# Antibody replacements against a RelE/ParE family toxin

The target is a type II toxin-antitoxin system RelE/ParE family toxin from the DPANN group.

Target sequence: MPYVLRPTSEFLKDIGRLDKSIRVIVEKRLERIKENPRLSKPLEHEANCYTERIKNFRIVFEVKGEEIILYRIRKRKQAYLS

Starting antibody Fv, each chain numbered sequentially: VH: EVQLVQSGPELKKPGASVKVSCKASGYTFTNYRINWVRQAPGQGLEWMGWIDTDKGEPTYADDFKGRFVFSLDTSVSTAYLQISSLKAEDTAVYYCERYSRRGNWGQGTLVTVSS VL: DIQVTQSPSSLSASVGDRVTITCITSTDFKLFLNWYQQKPGKVPKLLISGATTLAPGVPSRFSGSGSGTDFTLTISSLQPEDVATYYCLQLFGDSWTFGQGTKVEIK

Co-folded model of the target and the binder:
Amino acid sequence: MPYVLRPTSEFLKDIGRLDKSIRVIVEKRLERIKENPRLSKPLEHEANCYTERIKNFRIVFEVKGEEIILYRIRKRKQAYLS
Amino acid sequence: EVQLVQSGPELKKPGASVKVSCKASGYTFTNYRINWVRQAPGQGLEWMGWIDTDKGEPTYADDFKGRFVFSLDTSVSTAYLQISSLKAEDTAVYYCERYSRRGNWGQGTLVTVSS
Amino acid sequence: DIQVTQSPSSLSASVGDRVTITCITSTDFKLFLNWYQQKPGKVPKLLISGATTLAPGVPSRFSGSGSGTDFTLTISSLQPEDVATYYCLQLFGDSWTFGQGTKVEIK
Repeated sequence: MPYVLRPTSEFLKDIGRLDKSIRVIVEKRLERIKENPRLSKPLEHEANCYTERIKNFRIVFEVKGEEIILYRIRKRKQAYLS
Repeated sequence: EVQLVQSGPELKKPGASVKVSCKASGYTFTNYRINWVRQAPGQGLEWMGWIDTDKGEPTYADDFKGRFVFSLDTSVSTAYLQISSLKAEDTAVYYCERYSRRGNWGQGTLVTVSS
Repeated sequence: DIQVTQSPSSLSASVGDRVTITCITSTDFKLFLNWYQQKPGKVPKLLISGATTLAPGVPSRFSGSGSGTDFTLTISSLQPEDVATYYCLQLFGDSWTFGQGTKVEIK
């Protein structure tokens, strides 16, 4: 049973800066994350927070209730909750 | 089972205040934000804002900054909407909603403001 | 300012007809567009999240799609119980914007 997505304002800015080809991949990956978000890599020391790797980027998100809060899309090695 | 039970209908005069309650059950209250949505008679849905139930921090839509206050009592899993200085145009059904896979809505509270 | 415009404002169709409702937004964020159903005298109900994902218990005759800023809700074979007003909702950061609604009736 898929989760519902909630983007932050920062996430919308991040996705708007992506090349169209990367954005398409991100959008498809978010569909799969909605189905099972806990298969993504957990962040250390942050309960219910995860990253999902896409090429040179990571999606940073939190699972809270039945909601997936989309925080950031960052280049790898810098993707953490801020 | 998830339930959002709202307080009963209110008949008020202009200038008065009203406080609508939304009591949640069947889930961990602080895990889900509560949205407030207004529907004037014969009109569409209008988002008023939401409240973060673990921090108690409200966010208001622009048209609802001022006379509208969201609050919580987490000890009884209840969200509140208070409207002050009531106007006739505040006449509407007010819904609370738990944003979730199913989209759980309270039954609505009719607030009627007339002289 | 997010704008969400639904069309048509109302429609009348026969049982079994294919019905399409359109939502045009000022953003192309399809994953953040939801559809709600409100039957006469009832509370709203989530039908579709993220433009295409059916909520639990929603019949398979309902579907959603989107391209750019144009989003559609389709009822493949209209049933009597589908008489309702349908709303799209665009999530944008901390805010929600509902469309004006589309009233669906049976001829």

All structures and binding changes here are computed predictions, not measurements.

## Heavy S100→G and light F92→Y

Against the starting design, the mutant with heavy S100→G and light F92→Y is predicted to be better. In CDR-H3, serine packs against target E66, whereas glycine only grazes V4 and E66, and neighbouring heavy R101 gains a hydrogen bond to the target's P2 backbone. In CDR-L3, tyrosine keeps phenylalanine's contact with target L12. Glycine may let its loop settle closer, though neither replacement is tested alone. Both are carried forward.

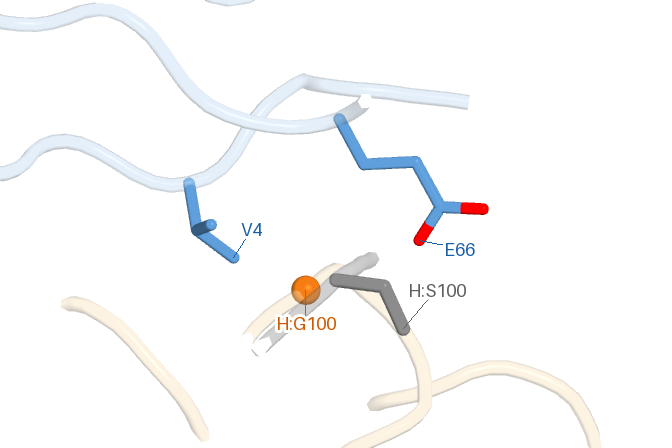
Heavy S100→G with target V4 and E66, the old side chain in gray, the new in orange and target residues in blue. Here and below, any dashes link polar atoms that lie close in one sampled model; only those that persist from model to model count as bonds in the text.

## Light D94→N

The light D94→N mutant is predicted to bind more weakly than the best design so far. Either CDR-L3 residue merely brushes target S9, while heavy Y32 loses a hydrogen bond to the target's E66 backbone. The negative charge may matter, but local contacts do not explain the decline.

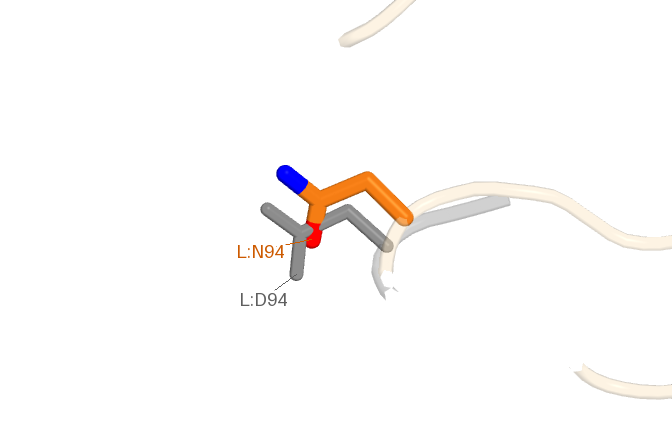
Light D94→N, with no target residue close enough to draw.

## Heavy D52→W and light S49→I

With heavy D52→W and light S49→I, predicted affinity falls relative to the best design so far. Tryptophan in CDR-H2 packs against target K64, and isoleucine in the framework against target V4, where the smaller residues hardly reach. Salt bridges form elsewhere, but heavy Y32, heavy R101 and light D28 lose hydrogen bonds. The added bulk may disturb the surrounding fit.

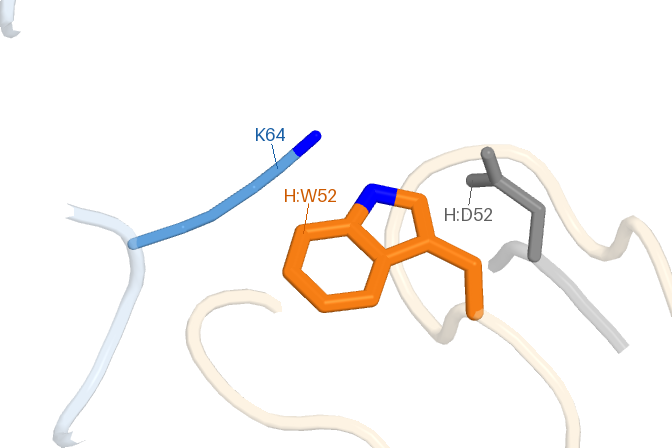
Heavy D52→W with target K64.

## Heavy R33→E and heavy R101→Y

Pairing heavy R33→E with heavy R101→Y gives a worse prediction than the best design so far. Glutamate in CDR-H1 removes a like-charge encounter with target R6 and hydrogen-bonds to S9. Tyrosine packs against target V4, E66 and E67 but lacks arginine's bond to the P2 backbone. The antibody shifts, pulling heavy Y32 off target G65 and E66, and the new contacts apparently do not compensate.

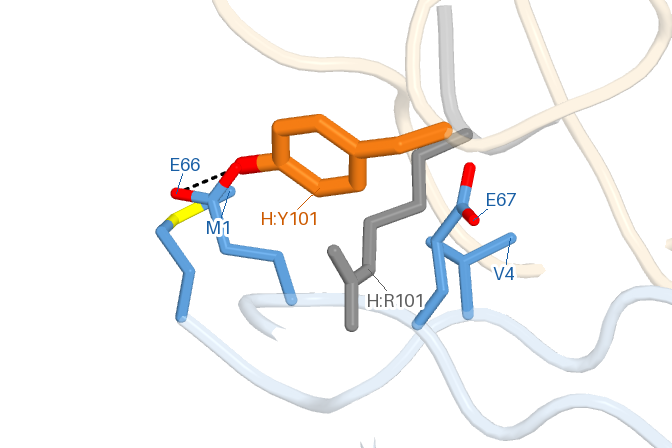
Heavy R101→Y with target M1, V4, E66 and E67, the old binder laid onto the new pose.

## Light F29→Y

The light F29→Y mutant and the best design so far are predicted to bind about equally. The CDR-L1 ring still lies against the target's helical L12 and R23, although it loses I15. The hydroxyl seems tolerated without adding anything, so phenylalanine stays.

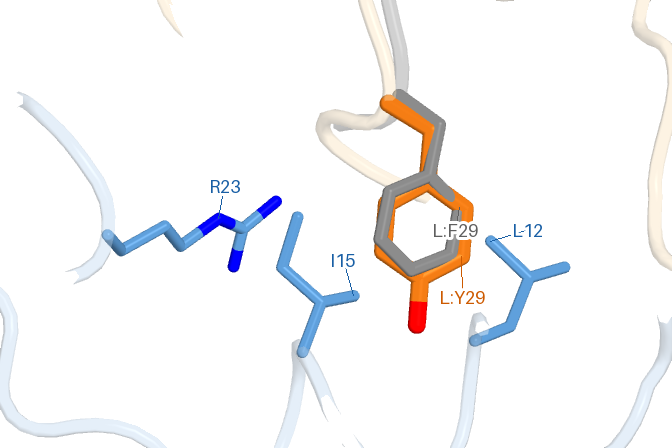
Light F29→Y with target L12, I15 and R23.

## Heavy Y32→A and heavy Y99→L

For heavy Y32→A with heavy Y99→L, expected affinity drops below that of the best design so far. Leucine in CDR-H3 preserves packing on target V4 and E67 and adds R6. Alanine in CDR-H1 gives up tyrosine's packing on the target's G65–E66 loop and its hydrogen bond there. That loss is a plausible cause, though it is not isolated.

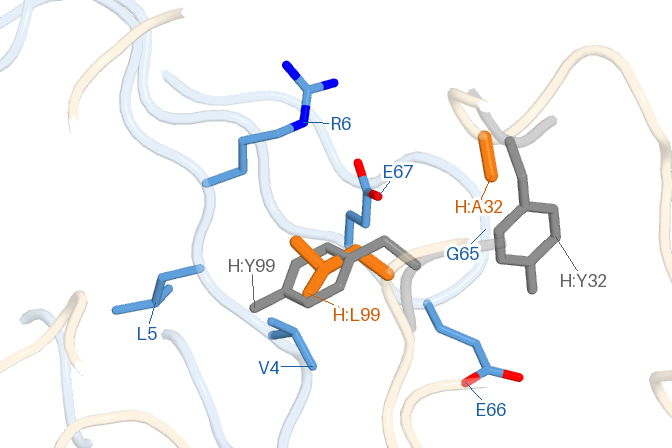
Heavy Y99→L and Y32→A with target V4, L5, R6, G65, E66 and E67.

## Light F29→V

Light F29→V is predicted to be far worse than the best design so far. The mutant has no reliable modelled pose. Since tyrosine is tolerated here, the likely explanation is that short, branched valine cannot cover the surface around target L12 and R23 as a ring does.

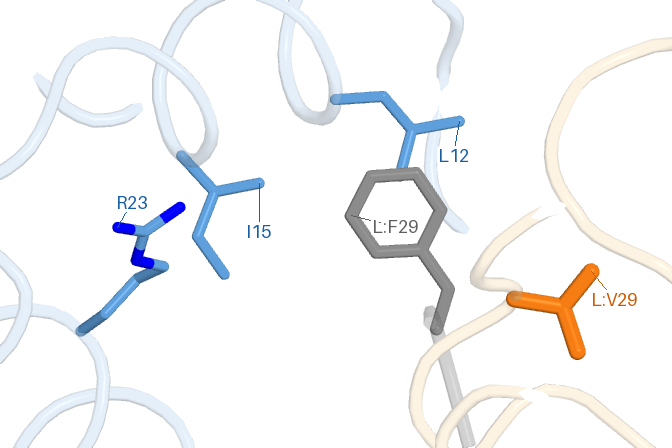
Light F29→V with target L12, I15 and R23.

## Heavy R33→E and light G93→L

The mutant combining heavy R33→E and light G93→L is predicted to bind far more weakly than the best design so far. Glutamate again bonds to target S9, and the pose again shifts, taking heavy Y32 off G65 and E66. Glycine in CDR-L3 skims target P7, T8, S9 and L12, whereas leucine ends up against G16, perhaps for lack of room.

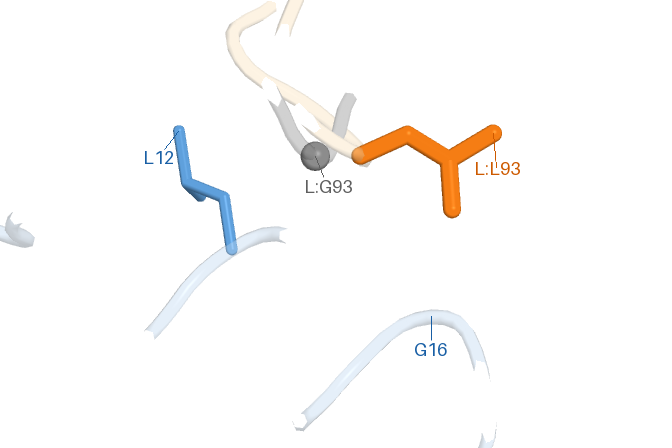
Light G93→L with target L12 and G16, the old binder laid onto the new pose.

## Heavy R101→Y and light G93→M

With heavy R101→Y and light G93→M, predicted affinity falls far below that of the best design so far. Tyrosine keeps the main-chain bond to target E66 and rests on P2, but loses the bond to P2's backbone and the charge suited to E66. Methionine packs against target S9 and L12, possibly crowding a close approach that glycine allows.

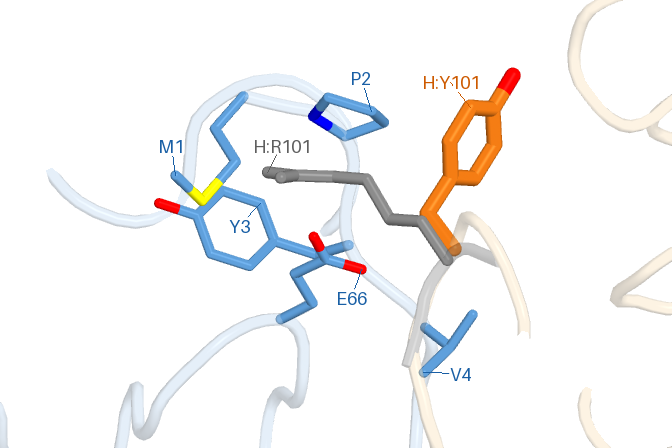
Heavy R101→Y with target M1, P2, Y3, V4 and E66.

## Heavy N31→G and light D94→N

Heavy N31→G with light D94→N is modelled as worse than the best design so far. Glycine in CDR-H1, like asparagine, only grazes target K64 and G65. Light N94 makes no lasting contact, and heavy Y32 again loses its bond to the target's E66 backbone. Light D94→N is unfavorable alone, so the glycine need not be responsible.

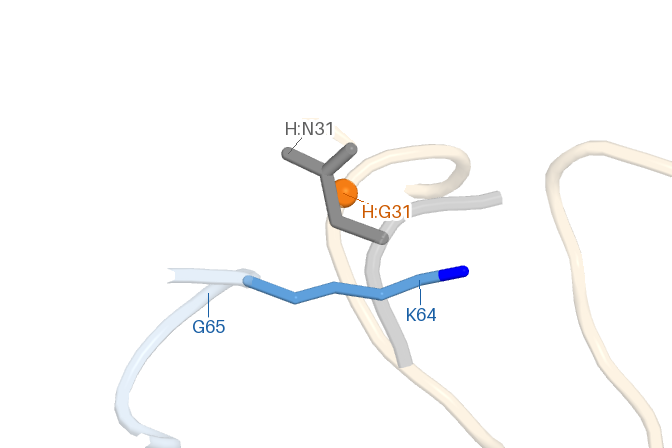
Heavy N31→G with target K64 and G65.

## Heavy R33→N

The heavy R33→N mutant is predicted to bind more tightly than the best design so far. Arginine crowds the like-charged target R6, whereas asparagine hydrogen-bonds to K64 and E67. Target R6 now bonds to heavy N35 and packs against heavy W50, and heavy N31 pairs backbones with target G65. A short, neutral amide probably relieves repulsion without the shift seen in the glutamate mutants. The replacement is carried forward.

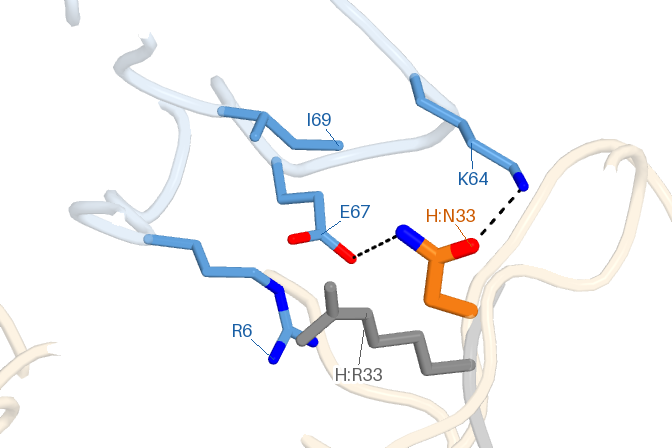
Heavy R33→N with target R6, K64, E67 and I69.

## Heavy G100→F and light S49→N

For heavy G100→F with light S49→N, expected affinity falls steeply from the best design so far. No dependable pose emerges. Both original residues sit just within reach of target V4, so larger ones, particularly the ring, may not fit.

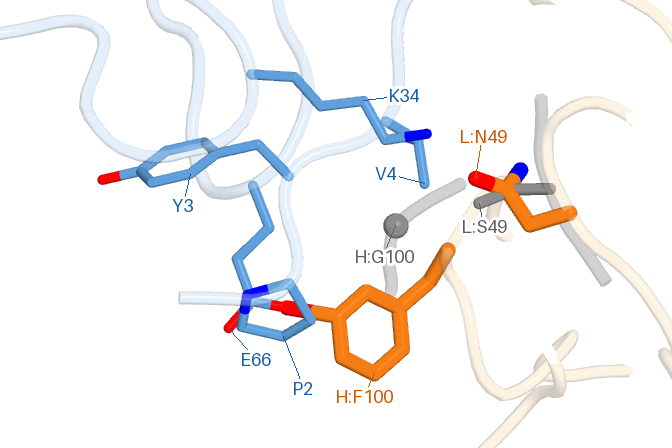
Heavy G100→F and light S49→N with target P2, Y3, V4, K34 and E66.

## Light L33→F and light L91→M

The mutant with light L33→F and light L91→M is predicted to be better than the best design so far. Neither leucine nor phenylalanine at this CDR-L1 position steadily touches the target, and methionine in CDR-L3 packs on target P7 as leucine does. Heavy Y99 and light T53 even lose hydrogen bonds. The contacts do not explain the gain, though internal repacking might. Both replacements are kept.

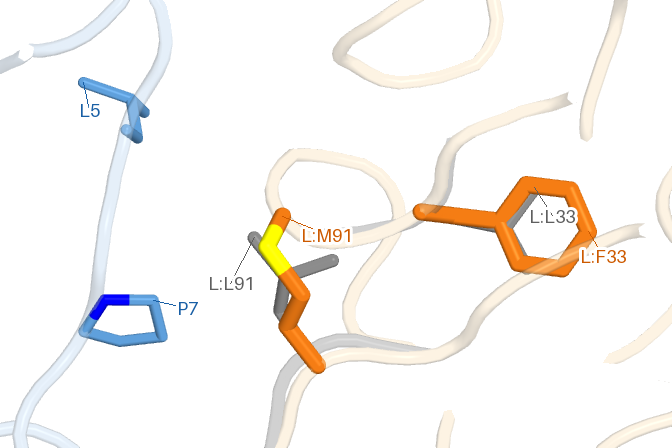
Light L91→M and L33→F with target L5 and P7.

## Heavy N33→G and light T53→N

With heavy N33→G and light T53→N, the mutant is predicted to bind more weakly than the best design so far. Asparagine in CDR-L2 retains threonine's packing on target P2. Glycine forfeits the hydrogen bonds to target K64 and E67, and new bonds from heavy T30 and K55 apparently do not compensate. This suggests that heavy N33 offers more than the absence of arginine.

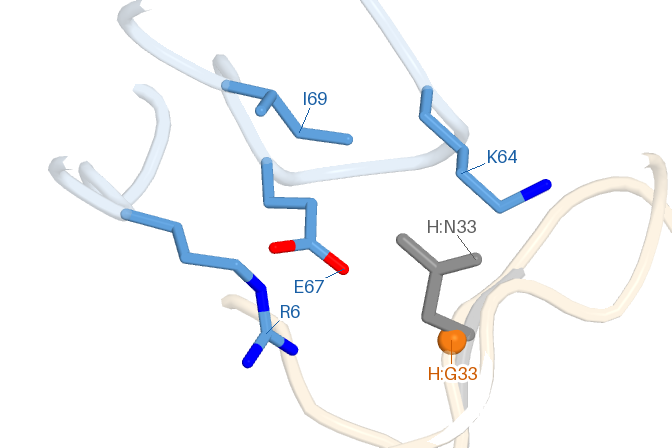
Heavy N33→G with target R6, K64, E67 and I69.

## Heavy Y32→L and light G93→S

For heavy Y32→L with light G93→S, predicted affinity drops sharply relative to the best design so far. The pose is too uncertain to interpret. Leucine cannot supply tyrosine's hydrogen bond to target E66, and even serine may crowd the P7–S9 stretch. Either could be responsible.

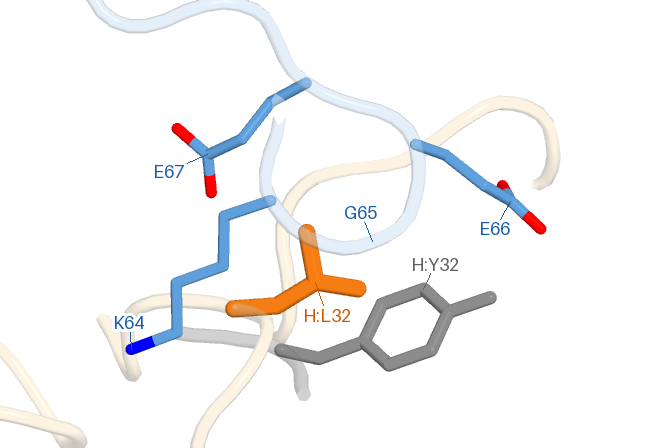
Heavy Y32→L with target K64, G65, E66 and E67, the mutant laid onto the earlier design's pose.

## Heavy G100→D and light G50→K

Heavy G100→D with light G50→K is modelled as far worse than the best design so far. No trustworthy pose is found. Aspartate would lie near target E66, and lysine in CDR-L2 near target K34, so each may add both crowding and like-charge repulsion.

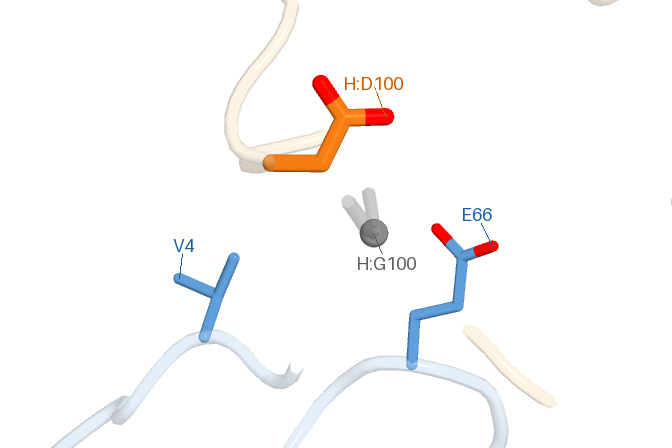
Heavy G100→D with target V4 and E66.

## The final design

The best design overall carries heavy R33→N and S100→G with light L33→F, L91→M and F92→Y. It has a confidently modelled interface and is predicted to bind far better than the start.

Final sequence: VH: EVQLVQSGPELKKPGASVKVSCKASGYTFTNYNINWVRQAPGQGLEWMGWIDTDKGEPTYADDFKGRFVFSLDTSVSTAYLQISSLKAEDTAVYYCERYGRRGNWGQGTLVTVSS VL: DIQVTQSPSSLSASVGDRVTITCITSTDFKLFFNWYQQKPGKVPKLLISGATTLAPGVPSRFSGSGSGTDFTLTISSLQPEDVATYYCLQMYGDSWTFGQGTKVEIK

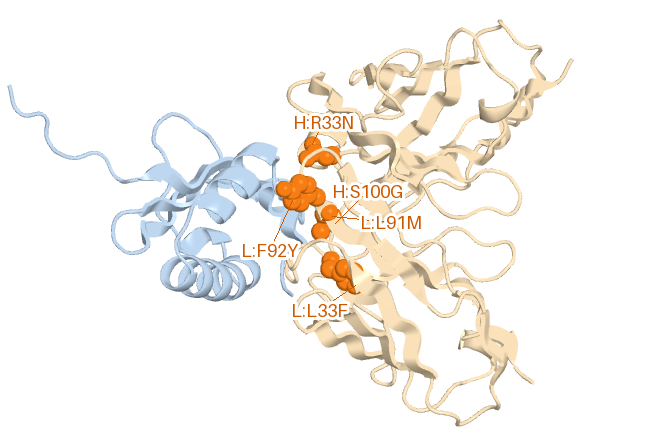
The final complex, with the target pale blue, the binder pale orange and side chains that differ from the start as orange spheres.

## What this target wants from a binder

Around the target's K64–E67 segment, the predictions favor polar partners from the heavy chain: a short, neutral amide at 33, tyrosine at 32, aspartate at 52 for K64, and arginines at 98 and 101 for E66. Heavy R101 also holds the target's N-terminal backbone.

Over target L5, P7, F11, L12 and I15, they favor hydrophobic cover from the light chain, with an aromatic ring at 29 most directly supported. Light L31, F32, M91 and Y92 complete the patch, and light D28 pairs with target R23. Aspartate is preferred to asparagine at light 94.

The predictions disfavor positive charge at heavy 33, beside target R6, and valine at light 29. Glycine looks safest at heavy 100 and light 93, although those positions are only ever changed alongside others. Extra packing that disturbs the existing fit is not predicted to help.